How can a small protein cover a mostly helical surface where leucines and methionines lie beside charged side chains? It must shield the oily groups from water without burying a charge that has no partner. The target posing this problem is an ArsR family transcriptional regulator from Burkholderiaceae, and the binder is an 84-residue helical minibinder. All structures and binding effects described here are computed predictions, not measurements.

Target sequence: MTTLDSKLAVKALAALAHETRLAVFRLLVTAGRSGMSPGAIAEKLGLPAPTLSFHLKELAHAELIEGKSQGRFIIYCASYDHMQTLMDFLMENCCAAEQAEQCGCATNETEA

Starting binder: SHSVREKVSMLRAAMILLEAFAQMNKKNPKKIKEKLEELEGLVNSFVERVLNDPNASEEDKQMVRDLKKNFEDLKKMVKKILAQ

Computed backbone of the complex, before any changes:
């Protein structure tokens, strides 16, 4: 049984299919468990605050990142466990047809 | 075709996540290498099937060539991560 359903996988794919969101995600991965505040992210990437806020929401909704309160600030970190689960899900499910063909039932069945 | 485009998208996403996984697990290079080898097998099998399919369009074939290039770039990036 996978711990990640198909809808969450679709959200994660959609969230990562955007240059700005990918840059934010990779920055937070590099920052590690210390994470980063939205202000630090915006400064590092040269992003307007409303633009960054939107992208952080999309990444968090896809469970690729987590926000935690630290006093009056929110610190964002990449979600380590969800990332491994999503990667395993994609690798397991992207090639189901290939696995069926490896069972010997696929040779020349698609020839017209 | 639509099916080729979908599989390319999924494999590209898996590559992005594997890079992130490597950054977060650089103290466990064996696990990273195992996942990289697994993804390499999937990519190579898919690319080979599309390139050898006489019914595949040139657009499909170009998509899988680009996918293979993206994977080779990932291998270089993972090597850099593990060298840190």
């Amino acid at each position: 049984m996978t711990t990640l359903d198909s809808k969450l996988a679709v959200k994660a794919l959609a969230a990562l299919a955007h240059e700005t969101r990918l840059a934010v995600f990779r920055l937070l991965v590099t920052a590690g468990r210390s994470g980063m505040s939205p202000g630090a992210i915006a400064e590092k990437l040269g992003l307007p605050a409303p633009t960054l806020s939107f992208h952080l929401k999309e990444l968090a909704h896809a469970e690729l990142i987590e926000g935690k309160s630290q006093g009056r600030f929110i610190i964002y970190c990449a979600s380590y466990d969800h990332m491994q689960t999503l990667m395993d899900f994609l690798m397991e499910n992207c090639c189901a047809a290939e696995q069926a063909e490896q069972c010997g039932c696929a040779t020349n069945e698609t020839e017209a | 075709s639509h099916s080729v485009r979908e599989k390319v998208s999924m494999l590209r996403a898996a590559m992005i996540l594997l890079e992130a996984f490597a950054q977060m697990n650089k103290k466990n290079p064996k696990k990273i290498k195992e996942k990289l080898e697994e993804l390499e097998g999937l990519v190579n099998s898919f690319v080979e099937r599309v390139l050898n399919d006489p019914n595949a369009s040139e657009e499909d074939k170009q998509m899988v060539r680009d996918l293979k290039k993206n994977f080779e770039d990932l291998k270089k990036m993972v090597k850099k991560i593990l060298a840190q």

Each step makes substitutions in the template, meaning the best binder so far.

## Step 1: Position 25

Binder Asn25, in a loop, rests against target Tyr80 and hydrogen-bonds to it. After Asn25 to Ile, does the binder attach better?

Result: Yes, it is predicted to attach better, and Ile25 enters the template. It still lies against Tyr80, suggesting that nonpolar contact with the ring can stand in for the hydrogen bond.

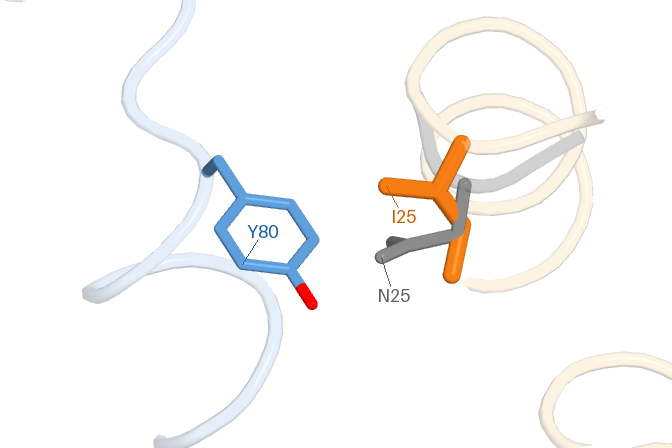
Asn25 to Ile beside target Tyr80, with the old side chain gray, the new one orange and target residues blue. These views use one predicted model apiece and draw its polar contacts as dashes; only those that persist from model to model count as bonds in the text.

## Step 2: Positions 10 and 39

Binder Met10, in helix 1, contacts target Leu90, Asn93 and Cys94; Leu39, in helix 2, meets target Met91. Does Met10 to Leu with Leu39 to Phe improve on the template?

Result: No, predicted binding declines sharply, and the template stands. No reliable bound arrangement emerges. Branching at 10 or bulk at 39 may spoil the fit, but their effects cannot be separated.

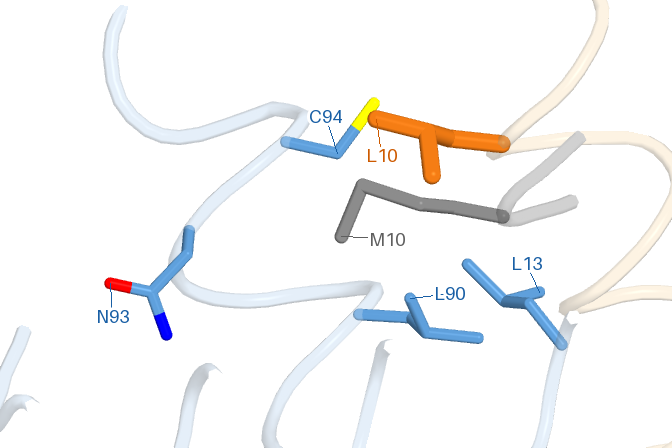
Met10 to Leu, with target Leu13, Leu90, Asn93 and Cys94.

## Step 3: Positions 13 and 19

In binder helix 1, Ala13 grazes target Leu13 and Leu90, and Glu19 forms a salt bridge with target Arg26. Is Ala13 to Glu with Glu19 to Pro an improvement or a regression?

Result: A large predicted regression, so both are dropped. The binder cannot be placed with confidence. Plausibly, glutamate is ill suited to the surrounding leucines, while proline strains the helix and cannot pair with arginine.

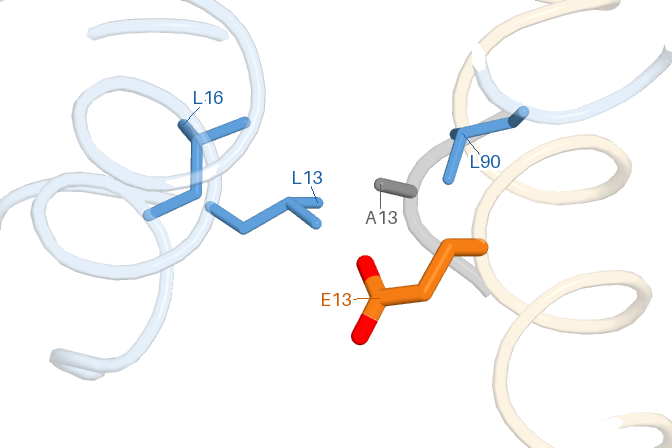
Ala13 to Glu, with target Leu13, Leu16 and Leu90.

## Step 4: Positions 9, 11 and 23

Along binder helix 1, Ser9 has no lasting partner, Leu11 touches target Cys94, and Gln23 touches target Val29. What should Ser9 to Ala, Leu11 to Phe and Gln23 to Arg do to binding?

Result: Probably weaken it, by prediction, and none is kept. Arg23 reaches target Val29 and Thr30, but Phe11 loses Cys94. Binder Met10, Phe21 and Met24 also lose target Leu90, Tyr80 and Ala78, respectively, which suggests a shifted helix.

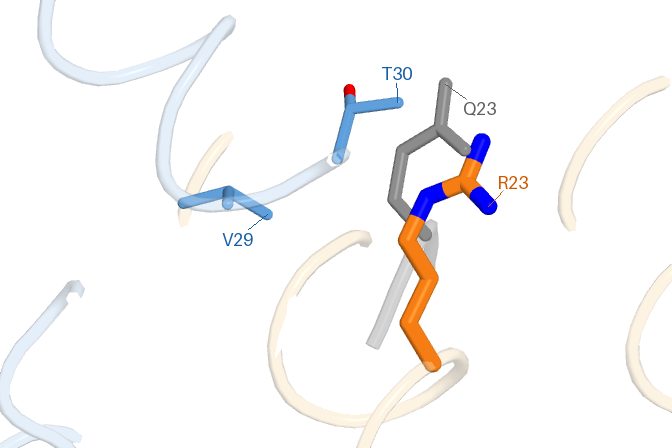
Gln23 to Arg, with target Val29 and Thr30.

## Step 5: Positions 13 and 45

Binder Ala13 lightly touches target Leu13 and Leu90, while Ser45, in helix 2, just reaches target Glu98. Does the binder attach better after Ala13 to Gly and Ser45 to Lys?

Result: Yes, modelled attachment is better, and both join the template. Gly13 keeps the light contacts, Lys45 lies against target Glu98 and Gln102, and binder Met24 gains target Val29. A long, positive side chain may suit this acidic patch, though glycine could also contribute.

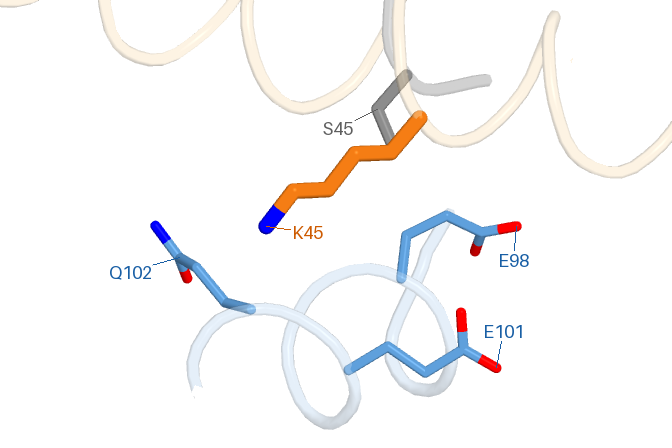
Ser45 to Lys, with target Glu98, Glu101 and Gln102.

## Step 6: Positions 2, 19 and 24

Binder His2, in a loop, brushes target Asn93 and Cys94. In helix 1, Glu19 pairs with target Arg26, and Met24 covers target Val29, Tyr80 and Met83. Do His2 to Tyr, Glu19 to Asp and Met24 to Pro improve binding?

Result: No, computed binding declines steeply, and all are discarded. Tyr2 meets target Ser6 and Asp19 keeps the salt bridge, but Pro24 has no stable contact. Binder Ala20 and Phe21 lose target Phe25 and Tyr80, respectively, so proline may be distorting the helix end.

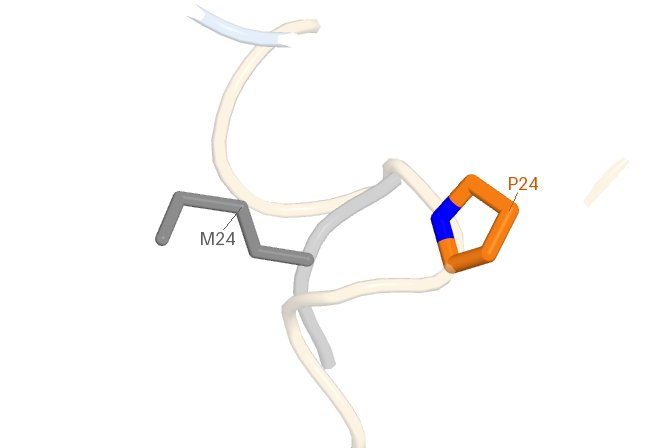
Met24 to Pro, with the old binder laid onto the new pose.

## Step 7: Positions 25 and 38

Binder Ile25 rests on target Tyr80, and Glu38, in helix 2, on target Met91. Is Ile25 to Asn with Glu38 to Arg an improvement or a regression?

Result: A predicted improvement, and the template takes both. Asn25 makes no persistent contact here, Arg38 keeps Met91, and binder Ile16 gains target Phe25. Since isoleucine was favored earlier, arginine is the likelier contributor, perhaps by complementing nearby target Glu92, but it is not tested alone.

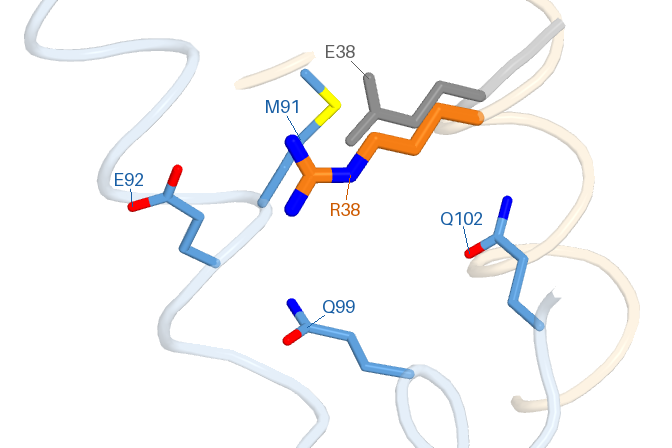
Glu38 to Arg, with target Met91, Glu92, Gln99 and Gln102.

## Step 8: Positions 2 and 11

Binder His2 skims target Asn93 and Cys94, and binder Leu11 sits against the same cysteine. What would you expect from His2 to Arg with Leu11 to Phe?

Result: Much weaker predicted binding, so the template is unchanged. Arg2 finds no regular partner, Phe11 retains Cys94, and binder Met10 loses target Leu90. That loss also accompanies Phe11 in step 4, hinting that the ring disturbs its neighbor.

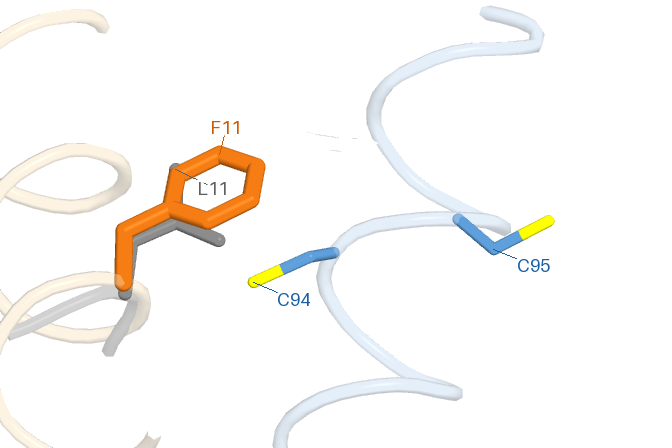
Leu11 to Phe, with target Cys94 and Cys95.

## Step 9: Position 31

Binder Lys31, in helix 2, makes only glancing contact with target Gln84. Does Lys31 to Leu make the binder attach better?

Result: No, it is predicted to attach less well, and lysine stays. Leu31 does not engage the target. So small a contact change explains little, though lysine's charge may suit this exposed edge.

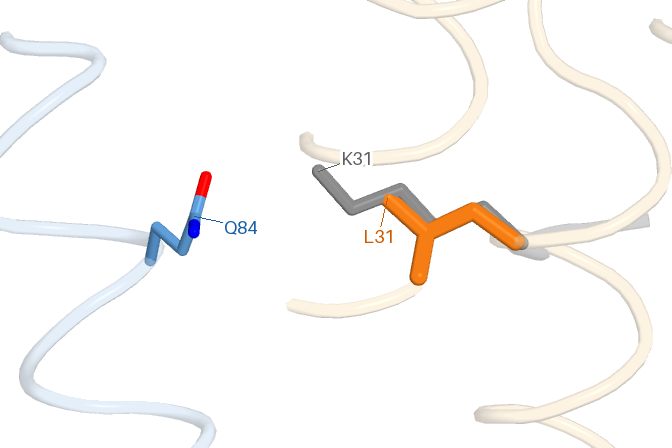
Lys31 to Leu, with target Gln84.

## Step 10: Positions 24 and 42

Binder Met24 contacts target Tyr80 and Met83; Leu42, in helix 2, contacts target Met91 and Cys95. Compared with the template, does Met24 to Phe with Leu42 to Val improve binding?

Result: No, modelled binding falls greatly, and neither is kept. Phe24 adds target Gly32 and Ala78, while Val42 trades Met91 for target Cys94. Valine may be too short to cover Met91, or the ring too rigid for its site.

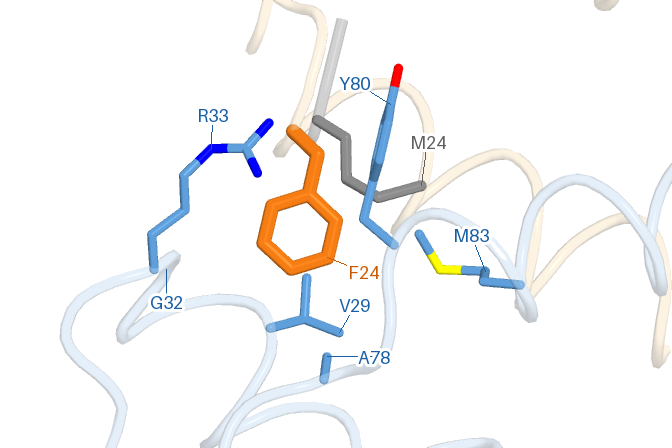
Met24 to Phe, with target Gly32, Ala78, Tyr80 and Met83.

## Step 11: Positions 21, 46 and 70

Binder Phe21, in helix 1, lies on target Gln84 and Met87. Phe46, in helix 2, grazes target Glu98, and Asn70, in helix 3, has no steady partner. Are Phe21 to Ile, Phe46 to Ile and Asn70 to Asp together an improvement or a regression?

Result: A computed improvement, and all three enter the template. Ile21 adds target Tyr80 and Met83, binder Met24 gains target Ala78, and binder Leu17 loses target Phe25. Contacts at 46 and 70 are unchanged. A closer fit at 21 is plausible, although the credit cannot be divided.

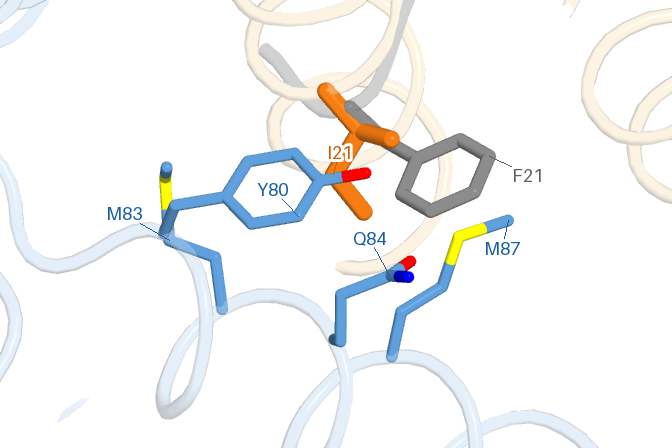
Phe21 to Ile, with target Tyr80, Met83, Gln84 and Met87.

## Step 12: Position 42

Binder Leu42 now touches target Met91 and Gln99. What, if anything, should Leu42 to Phe do to binding?

Result: It is expected to weaken it, so leucine remains. Phe42 contacts target Met91 and Cys95, and binder Arg38 gains a salt bridge to target Glu92. However, binder His2 loses target Cys94 and its hydrogen bond to the backbone of target Asn93. The larger ring may displace this end of the interface.

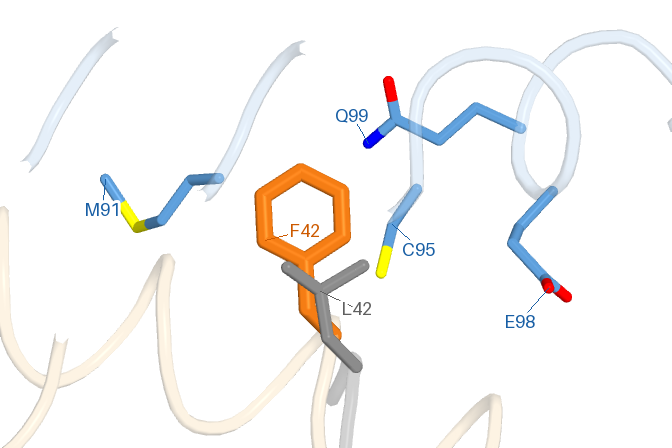
Leu42 to Phe, with target Met91, Cys95, Glu98 and Gln99.

## Step 13: Positions 17, 18 and 21

Binder Leu17, Leu18 and Ile21 converge from helix 1 on target Met87. Leu17 also meets target Met83 and Leu86, and Ile21 meets target Tyr80, Met83 and Gln84. Is attachment better after Leu17 to Glu, Leu18 to Ile and Ile21 to Ala?

Result: No, predicted attachment is far poorer, and the template holds. No convincing complex forms. Burying a charge while shrinking a neighboring side chain probably undermines the hydrophobic center.

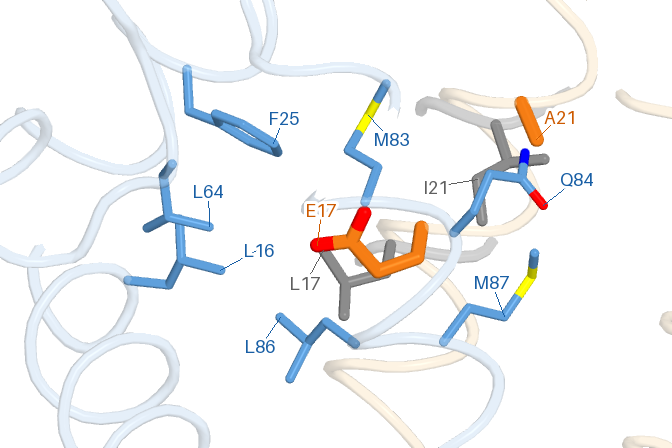
Leu17 to Glu and Ile21 to Ala, with target Met83, Gln84, Leu86 and Met87.

## Step 14: Positions 45 and 49

In binder helix 2, Lys45 and Arg49 both lie against target Glu98, with Arg49 forming a salt bridge. Does Lys45 to Ser with Arg49 to Lys improve binding?

Result: No, computed binding is on a par, and the template is retained. Ser45 only brushes target Glu98 and Gln102, while Lys49 preserves the salt bridge, which may be enough. This cautions against crediting step 5 to Lys45 alone.

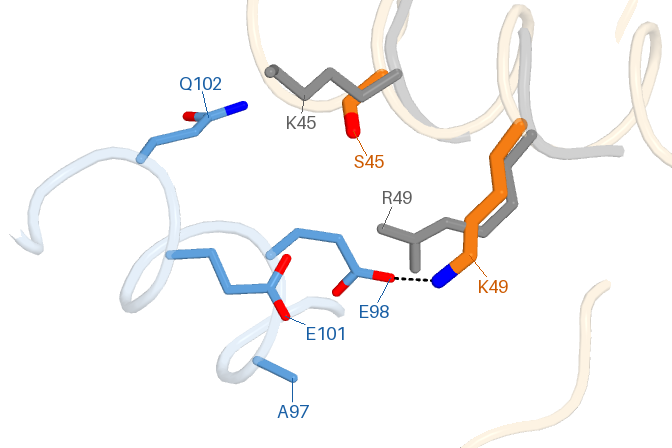
Lys45 to Ser and Arg49 to Lys, with target Ala97, Glu98, Glu101 and Gln102.

## Step 15: Position 20

Binder Ala20, in helix 1, nestles among target Phe25, Val29 and Met83. Is Ala20 to Asn an improvement or a regression?

Result: A predicted regression, so alanine stays. Asn20 keeps Phe25 and Val29 but loses Met83, and binder Ile16 loses Phe25. A larger, polar amide seems to fit this nonpolar hollow poorly.

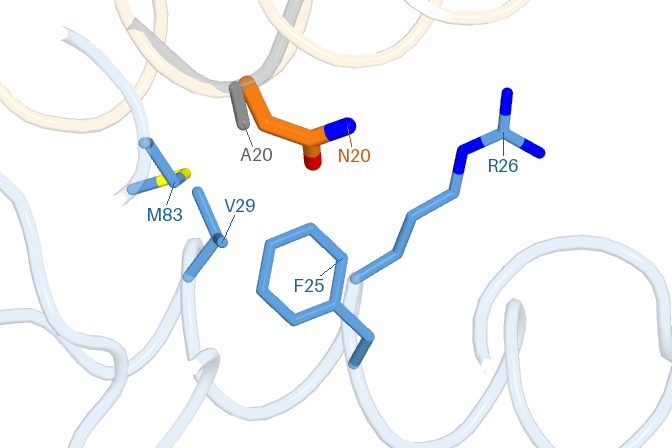
Ala20 to Asn, with target Phe25, Arg26, Val29 and Met83.

## Step 16: Positions 16, 17 and 39

Binder Ile16, in helix 1, contacts target Leu16, Leu22 and Phe25. Binder Leu17 covers target Met83, Leu86 and Met87, and binder Leu39 meets target Met91. What should Ile16 to Ser, Leu17 to Tyr and Leu39 to Asp do to binding?

Result: Weaken it greatly, by prediction, and all are set aside. The binder's placement becomes uncertain, probably because polar groups now interrupt the oily faces of both helices.

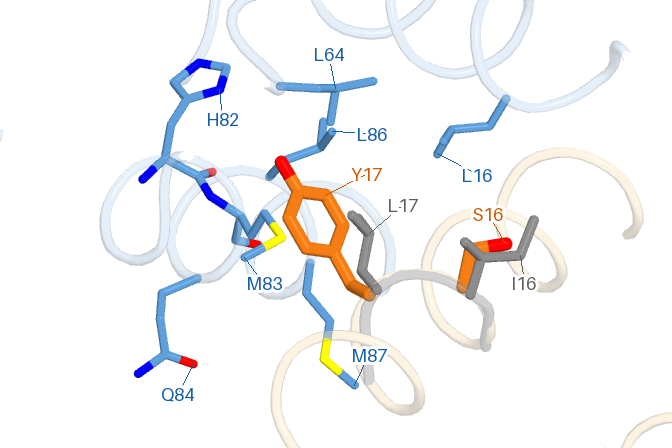
Leu17 to Tyr and Ile16 to Ser, laid onto the earlier design's pose, with target Leu16, Met83, Leu86 and Met87.

## Step 17: Positions 19 and 39

Binder Glu19 pairs with target Arg26, and binder Leu39 leans on target Met91. Does the binder attach better with Glu19 to Tyr and Leu39 to Arg?

Result: No, it is modelled to attach far less well, and neither is adopted. With no dependable bound structure, the cause is open: removing the salt bridge and placing a charge against methionine could both hurt.

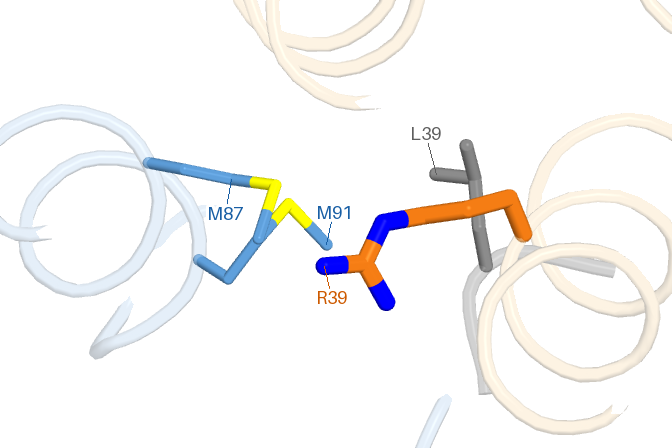
Leu39 to Arg, with target Met87 and Met91.

## Step 18: Position 18

Binder Leu18 rests against target Met87. Does the Leu18 to Lys version bind better than the template?

Result: No, predicted binding declines, and leucine is kept. Lys18 still touches Met87, so contacts alone do not explain the drop. Partly shielding its charge from water may be the cost.

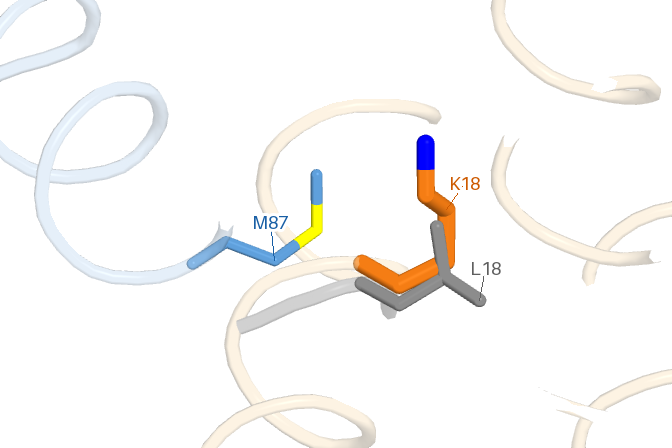
Leu18 to Lys, with target Met87.

## What this target wants

The best design is the template from step 11, predicted to bind far better than the start, with a confidently modelled interface. It carries Ala13 to Gly, Phe21 to Ile, Glu38 to Arg, Ser45 to Lys, Phe46 to Ile and Asn70 to Asp. Binder position 25 is back to asparagine, which hydrogen-bonds to target Tyr80 in this complex.

Final binder: SHSVREKVSMLRGAMILLEAIAQMNKKNPKKIKEKLERLEGLVNKIVERVLNDPNASEEDKQMVRDLKKDFEDLKKMVKKILAQ

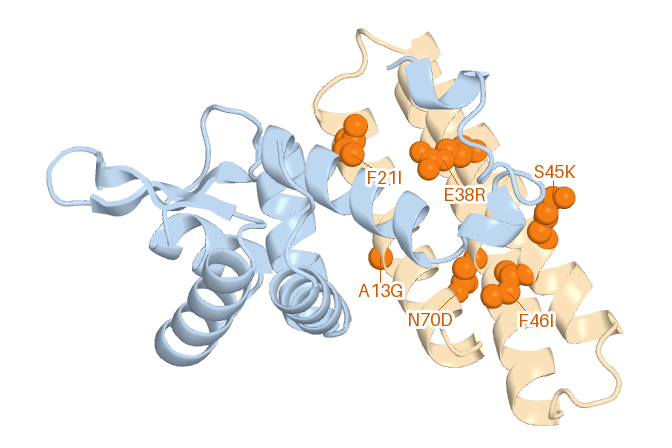
The final complex, with the target pale blue, the binder pale orange and side chains that differ from the start as orange spheres.

The predictions favor an aliphatic face spanning two binder helices. On helix 1, Ile16, Leu17, Leu18, Ile21 and Met24, with a small Ala20, cover the target surface around Phe25, Tyr80, Met83 and Met87. Binder Met10 and Leu11 meet target Cys94, and position 13 stays tiny. On helix 2, leucines at 39 and 42 cover target Met91.

Around that face, the favored designs keep complementary charges: binder Glu19 for target Arg26, binder Lys35 for target Asp88, and binder Lys7 and a positive residue at 49 for target Glu98. They also retain binder Lys31 and Arg38.

The predictions disfavor lysine at binder position 18, asparagine at 20, leucine at 31 and phenylalanine at 42, each tested alone. With less certainty, because the substitutions come in groups, they also disfavor proline in helix 1, aromatic rings at 11 and 24, and charged, polar or bulkier replacements at 17 and 39.